The target is retinal rod rhodopsin-sensitive cGMP 3',5'-cyclic phosphodiesterase subunit delta.

Target sequence: MSATDERAKEILRGFKLNWMNLRDAETGKILWQGTEDLSVPGVEHEARVPKKILKCKAVSRELNFSSAEQMEKFRLEQKVYFKGQCLEEWFFEFGFVIPNSTNTWQSLIEAAPESQMMPANVLTGNVIIETKFYDDDLLVSTSRVRLFYV

Starting minibinder: MLEKLKRIMMEQYGVSEEDFDELERELMEKLGKDPEAREKAIRETARRAKEILKGQRPYVIRAGKIILLPPQIVSEEQLANLFRYFIEKEEKQ

Predicted complex (target, then binder):
């Protein structure tokens, strides 16, 4: 196992996603909350989100995470798959992570007009969010969440 | 000096070298030994850094194309944590 592979495992071992909120960015109202660590690899997570999230022009995401390890540039690459076809790719950068810290990371997710056109009954159960967790160029983990619009 | 923090602020948040040097100068002028004064200076510096970051839209270059990133809200608390961490690290060397 290479030194870079060992570093990725050290980071993953010391990482925990404590909670996450999704809010309508215009009203500030919480649309979804979760305390399951959706970053855990090796399983297909599920999340049930309200249908009305599809009508939001923007969603504010708050991620609370803890990290034992220092990271030089913590970032996410996320792909939205519909029935296996990648519809969107998003990039989020938190930046430098202080060792042994707990952080709240707020990101604004703006909807593309085309993504607002698909109805919930077509999307539900057919959308996978694939998240790749990086420290700079080092891939730490890959996780997957299947979305249900309820 | 806060060289690593300077690189972080410039490369990751897009703060100009001129703006960072001004932030550092003001911080060092107000940074005392009294814990309350130190914390006040750190939080004031973080507030000013947050004002500098308003209106910036981060981007990455992938496959030779500029890709605009979603707006990222950097909290005043996170900025204060960075300044505090690197000041303490510098003083302990």
């Amino acid at each position: 196992m290479s030194a870079t592979d060992e570093r990725a495992k050290e980071i993953l071992r010391g990482f925990k996603l404590n909670w996450m909120n999704l809010r309508d960015a215009e009203t500030g109202k919480i649309l979804w909350q979760g305390t399951e660590d959706l970053s855990v690899p090796g399983v297909e997570h599920e999340a049930r989100v309200p249908k009305k999230i599809l009508k939001c022009k923007a969603v504010s995401r708050e991620l609370n995470f803890s990290s034992a390890e220092q990271m030089e540039k913590f970032r996410l690459e996320q792909k939205v798959y519909f029935k296996g076809q990648c519809l969107e790719e998003w990039f989020f950068e938190f930046g430098f992570v202080i060792p042994n810290s707990t952080n709240t990371w707020q990101s604004l997710i703006e909807a593309a007009p085309e993504s607002q056109m698909m109805p919930a009954n077509v999307l539900t159960g057919n959308v996978i969010i694939e998240t790749k967790f990086y420290d700079d160029d080092l891939l730490v983990s890959t996780s997957r969440v299947r979305l249900f619009y309820v | 000096m806060l060289e690593k923090l300077k690189r972080i602020m410039m490369e990751q948040y897009g703060v100009s070298e001129e703006d960072f040097d001004e932030l550092e100068r003001e911080l060092m002028e107000k940074l005392g030994k009294d814990p309350e004064a130190r914390e006040k200076a750190i939080r004031e510096t973080a507030r000013r850094a947050k004002e500098i970051l308003k209106g910036q839209r981060p981007y990455v270059i992938r496959a030779g194309k500029i890709i605009l990133l979603p707006p990222q809200i950097v909290s005043e608390e996170q900025l204060a944590n960075l300044f505090r961490y690197f000041i303490e690290k510098e003083e302990k060397q």

Every structure and binding outcome here was computed, and nothing was measured.

The first step was I73Q/L82I. The binder's loop residue I73 packed against the target's Q106, and L82, in helix 4, against the target's F96 and I98. The variant looked like a worse binder than the starting baseline in the prediction. Both new side chains only grazed those partners, so looser packing at either site could have been responsible.

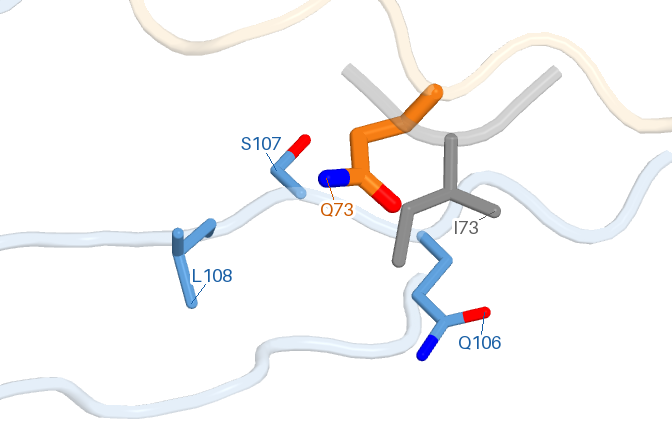
I73Q near target Q106, S107 and L108, with the old side chain gray, the new one orange and target residues blue. In every panel, a dashed line is a polar contact in that particular model; the text counts only contacts that most of the models share.

Step 2, R57K/L82I, paired the same helix substitution with a change to loop residue R57, which formed a salt bridge with target E110. Predicted binding was weaker. K57 kept the charge but found no steady partner, perhaps because lysine has less reach, and I82 held F96 but not I98.

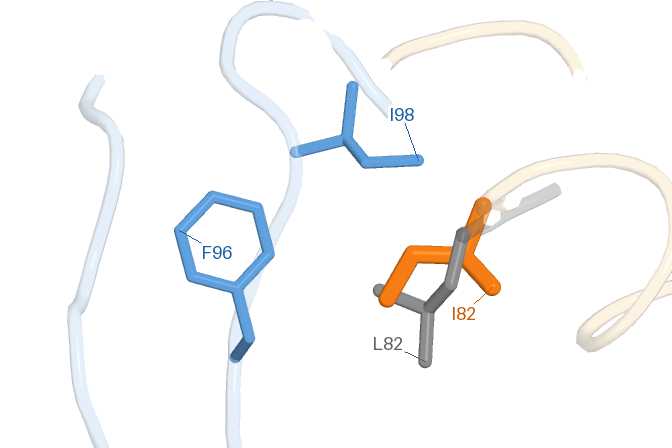
L82I beside target F96 and I98.

Next came R62W/F86I. In strand 1, R62 paired with target E77 and lay against F91, though close to the like-charged R75; F86 in helix 4 touched target F96. Relative to the baseline, modelled binding deteriorated sharply. W62 and I86 still reached F91 and F96, respectively. Losing the salt bridge, or aromatic bulk at 86, probably outweighed any relief from repulsion.

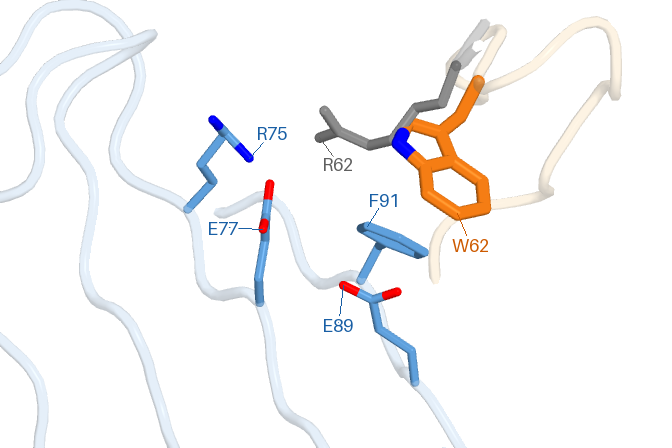
R62W among target R75, E77, E89 and F91.

R57K/Y85R again replaced the arginine paired with target E110, along with Y85, which rested on target F96, I98 and P99 from helix 4. The calculation placed it far below the baseline. No reliable bound arrangement emerged. R57K had not caused that in step 2, so suspicion fell on putting a charge against this hydrophobic loop.

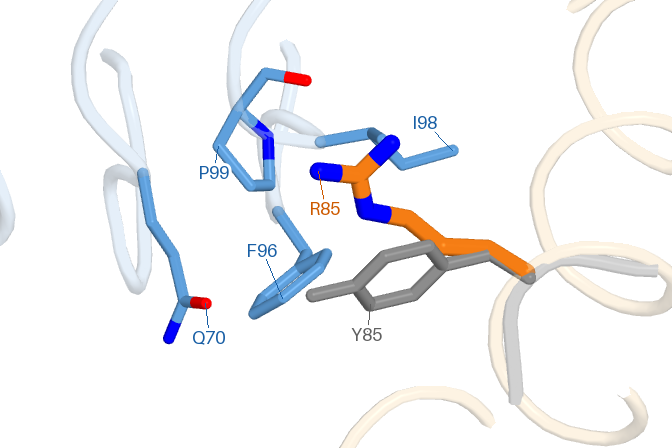
Y85R laid onto the earlier pose, with target Q70, F96, I98 and P99.

Step 5 was I8E/R62A. I8 in helix 1 leaned on target F96, while R62 engaged E77 and F91. This variant looked like a much poorer binder in the model. E8 still touched F96 and hydrogen-bonded to its backbone, but the binder's Q12 lost its backbone bonds to target E72 and F96, and A62 touched nothing consistently. Either the displaced Q12 or the missing arginine could explain it.

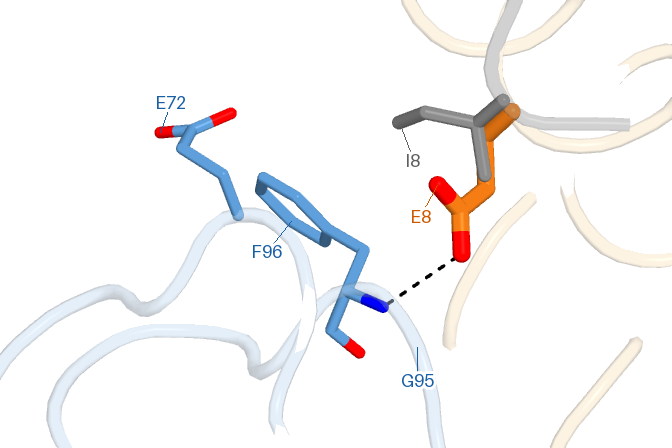
I8E near target E72, G95 and F96.

I67L/F86M changed the strand 2 residue lying against target F91 and the ring touching target F96. Binding was expected to be weaker. M86 kept its partner, whereas L67 slipped off F91, suggesting that shape mattered even between similar hydrophobic side chains.

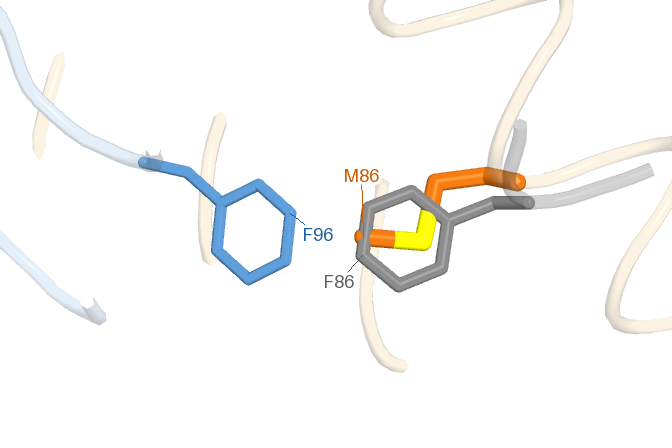
F86M beside target F96.

In Q72S/L82T, the original loop glutamine hydrogen-bonded to the backbone of target E93, and the leucine covered F96 and I98. Computed binding declined against the baseline. The binder shifted, S72 merely brushed Q106, and T82 retained only I98. Both replacements were probably too short for their old roles.

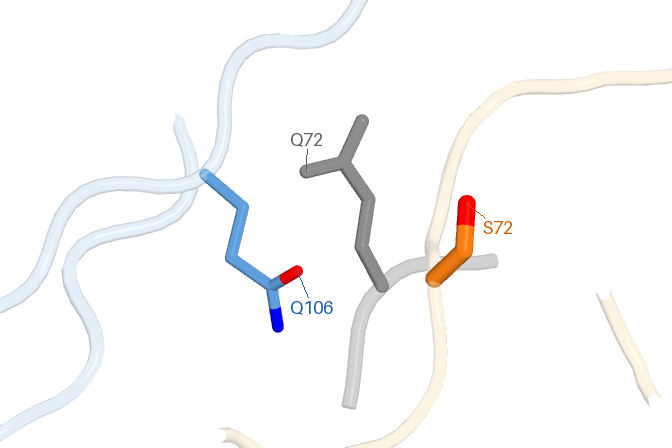
Q72S near target Q106, with the old binder laid onto the new pose.

Step 8 was L53V/N81D. Loop residue L53 had no consistent target contact, and N81 in helix 4 just skimmed target I98. The prediction ranked the variant above the baseline, and both substitutions were carried forward. Neither gained a contact itself, but the pose moved: the binder's Q56 settled on target E93, P58 on F92, and Y59 made a backbone-to-backbone hydrogen bond with F91, while Y13 lost its bond to F94. The new strand pairing plausibly helped, though the contacts did not show how either substitution brought it about.

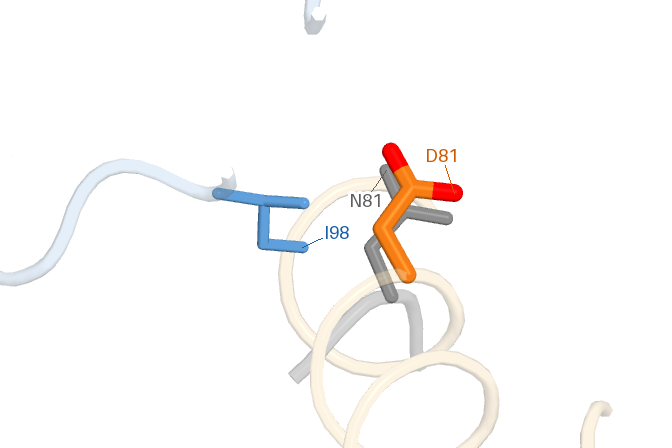
N81D beside target I98.

Q56N/P58G altered the loop residues now resting on target E93 and F92. It looked like neither a better nor a worse binder computationally, so the baseline stayed. N56 added a hydrogen bond to E93, and G58 left F92, which the binder's L69 picked up. The gains and the loss may have balanced.

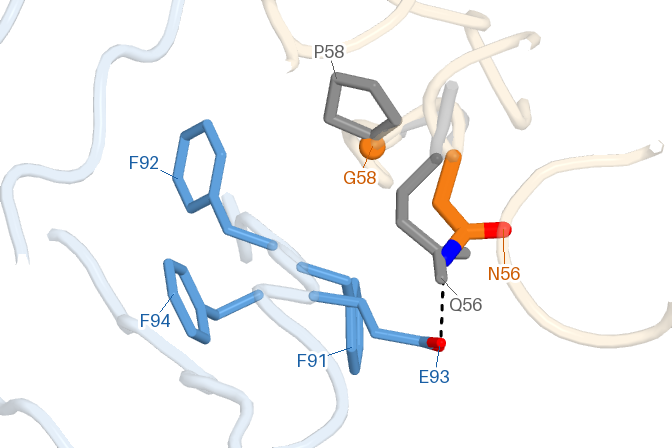
Q56N and P58G along target F91, F92, E93 and F94.

Q78E/D81E followed in helix 4, where Q78 touched target F94 and D81 skimmed I98. Predicted binding was about the same, and neither substitution was kept. Both glutamates made only glancing contact, suggesting that these positions were peripheral enough to tolerate a negative charge.

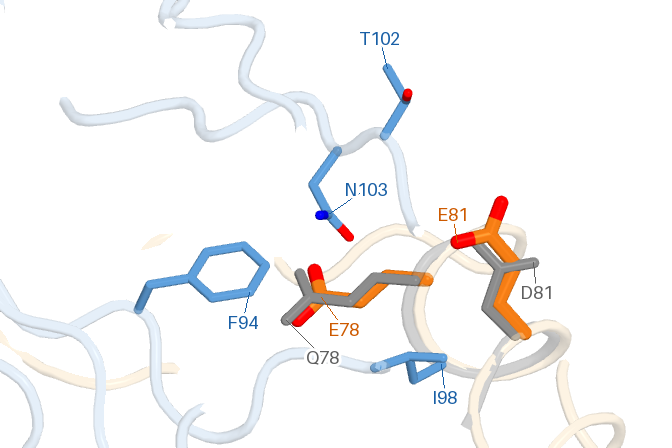
Q78E and D81E near target F94, I98, T102 and N103.

Step 11, Y85N/F86Y, changed the tyrosine on target F96, I98 and P99 and its neighbor on F96. Relative to the baseline, expected binding fell steeply. The model could not place the binder with confidence. Small, polar asparagine seemed a poor cover for that surface, although the added hydroxyl at 86 may have contributed.

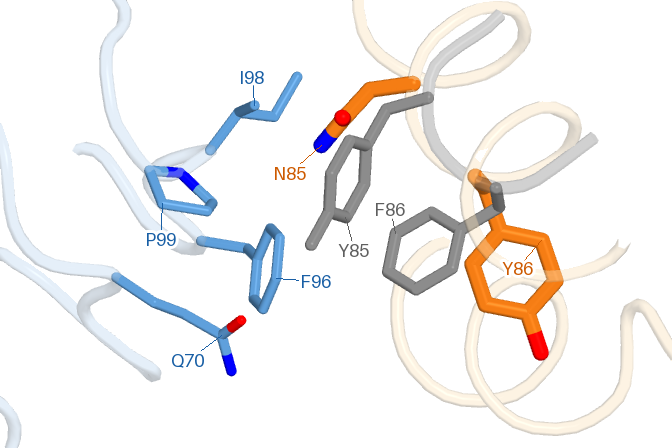
Y85N and F86Y laid onto the earlier pose, with target Q70, F96, I98 and P99.

Then came Q72Y/I73N. In this baseline, Q72 hydrogen-bonded to the target's E93 backbone and to W105, which it also packed against; I73 still touched Q106. Modelling put the variant below the baseline. Y72 kept the W105 packing without the hydrogen bonds, and N73 lost hold of Q106. Together with the earlier serine and glutamine results, this hinted at a need for a long amide at 72 and a hydrophobic residue at 73.

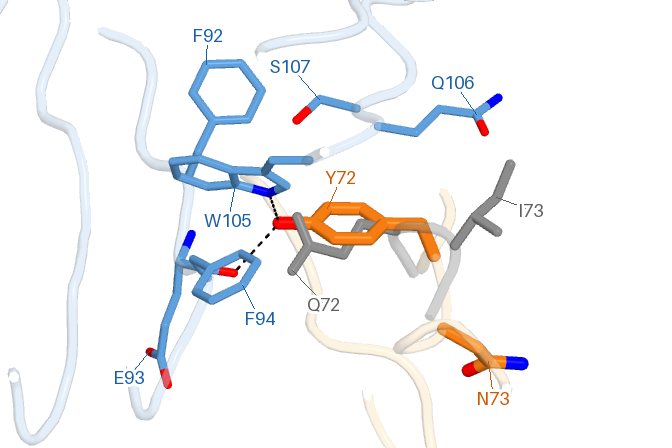
Q72Y and I73N near target F92, E93, F94, W105, Q106 and S107.

L82E/Y85F replaced the leucine, by now packed only on target I98, and the tyrosine spanning F96, I98 and P99. The variant looked far worse as a predicted binder. It had no dependable pose. A carboxylate facing hydrophobic side chains was a likely cause, but loss of the tyrosine hydroxyl could not be ruled out.

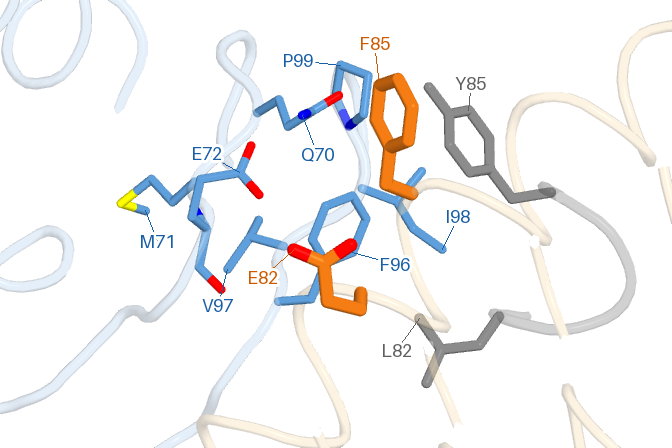
Y85F and L82E laid onto the earlier pose, with target Q70, M71, E72, F96, V97, I98 and P99.

Step 14 was Y59T/V60K, in strand 1. Y59 met target F91 through both backbone and side chain, and V60 sat against E88 and W90. Modelled binding was much weaker. The binder moved, neither new residue held a contact, and the backbone bond from its I61 to target E89 disappeared too. Strand pairing apparently depended on side-chain fit, and the acidic E88 did not secure the lysine.

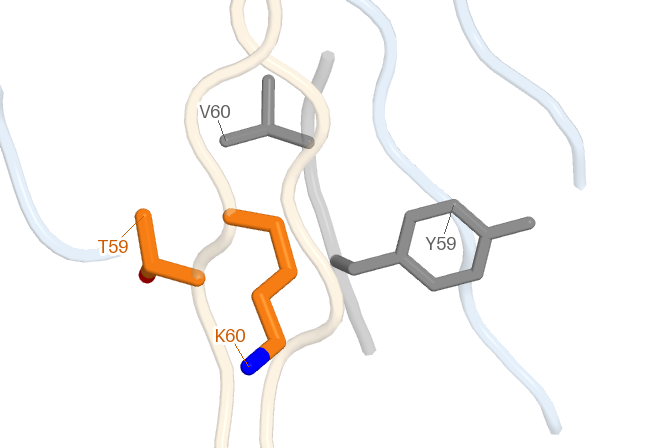
V60K and Y59T, with the old binder laid onto the new pose and no target residue close enough to draw.

I8V/L82Y changed the isoleucine on target F96 and the leucine on I98. Computed binding improved, and this became the baseline. V8 kept its F96 contact, while Y82 packed on both F96 and I98 and hydrogen-bonded to the F96 backbone. A ring with a polar tip suits a hydrophobic loop with exposed backbone, making tyrosine the likelier contributor, although it was never tested alone.

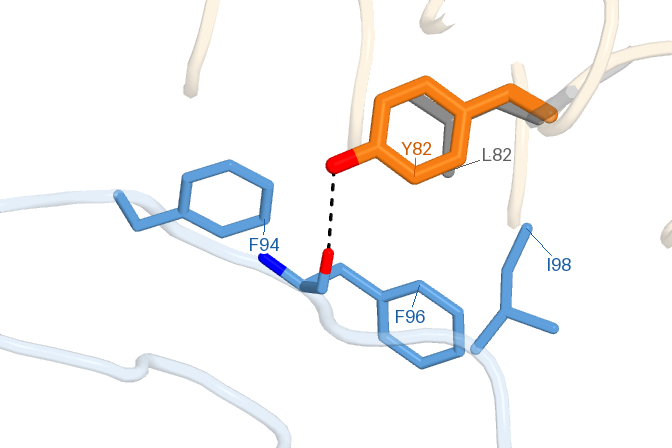
L82Y beside target F94, F96 and I98.

Step 16 was K4G/Y85N. K4 in helix 1 formed a salt bridge with target E72 and touched F96, while Y85 still covered F96, I98 and P99. The calculation ranked it well beneath the baseline. As with each earlier replacement of Y85, no trustworthy complex was found. That pointed to the tyrosine, though glycine also removed a charge partner and could have loosened the helix.

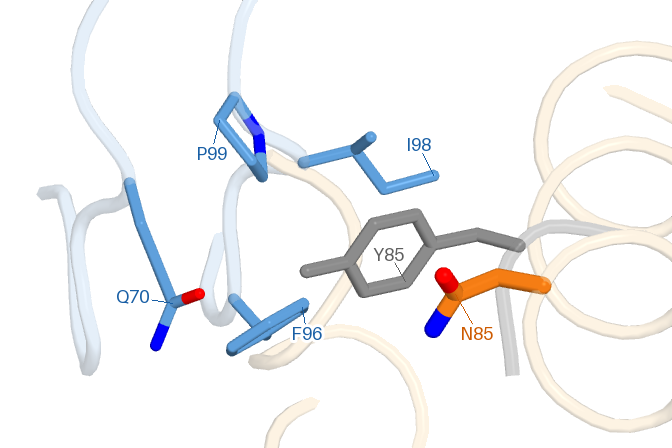
Y85N laid onto the earlier pose, with target Q70, F96, I98 and P99.

L69M/Y82M replaced a loop leucine on target W90 and the tyrosine engaging F96 and I98. It looked roughly as good as the baseline in the prediction and was not adopted. M69 spread across W90, I109 and E110, while M82 only brushed I98, and the binder's Q78 returned to F94. The added packing may have offset the loss of the tyrosine.

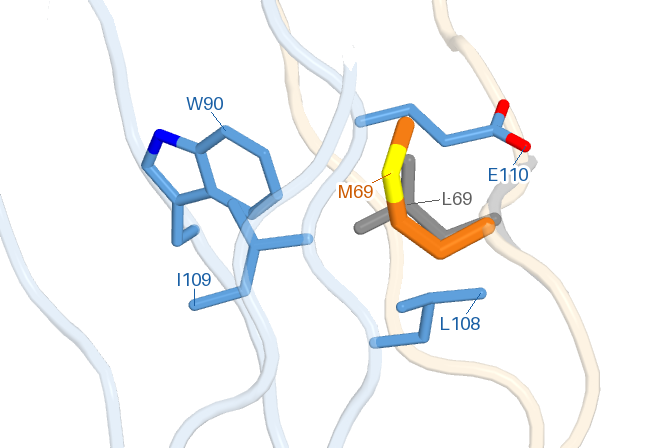
L69M among target W90, L108, I109 and E110.

In V60L/A63V, the valine originally sat against target E88 and W90, and the loop alanine barely reached L87. Binding was predicted to be far weaker. The pose shifted, L60 ended up on E110, V63 lacked a stable partner, and the binder's P58 and Y59 came off F92 and F91. Extra bulk probably disrupted the strand pairing, as may also have happened with V60K.

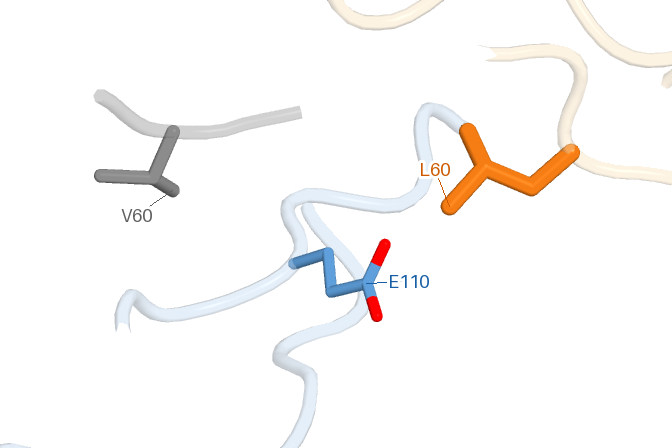
V60L near target E110, with the old binder laid onto the new pose.

The best design overall was I8V/L53V/N81D/L82Y, from steps 8 and 15. It had a confidently modelled interface and was predicted to bind far better than the start.

Final sequence: MLEKLKRVMMEQYGVSEEDFDELERELMEKLGKDPEAREKAIRETARRAKEIVKGQRPYVIRAGKIILLPPQIVSEEQLADYFRYFIEKEEKQ

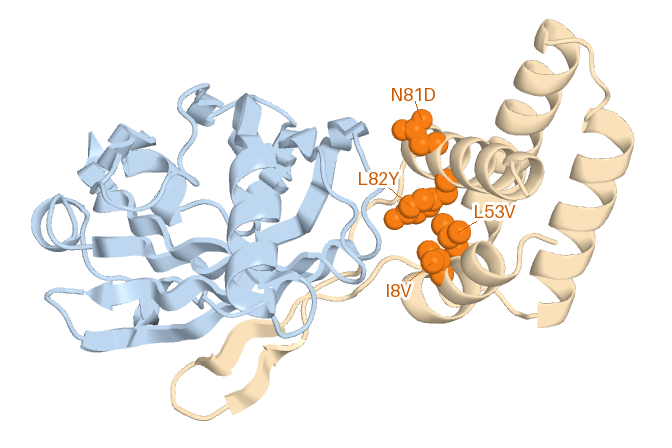
The final complex, target pale blue and binder pale orange, with side chains that differ from the start as orange spheres.

Since substitutions came in pairs, individual preferences remained inferences. The predictions favored a binder that covered the target's F96, I98 and P99 with aromatic side chains: above all Y85, with F86 and preferably Y82. Helix 1 supported this with a hydrophobic residue at 8, K4 pairing with target E72, and Q12 bonding to the backbone at F94 and F96.

They also favored pairing the binder's strand 1 with target E89 to F91, using an aromatic Y59, a compact V60, the I61 backbone and a positive R62, which ended up beside target E88. The binder's Q72 supplied hydrogen bonds to target E93, W105 and S107, flanked by hydrophobic residues at 69 and 73. Binder positions 56, 58, 78 and 81 appeared more forgiving. The changes to avoid were replacing Y85, putting charged or small polar residues at 82, enlarging V60, and giving up R62 or the amide at 72.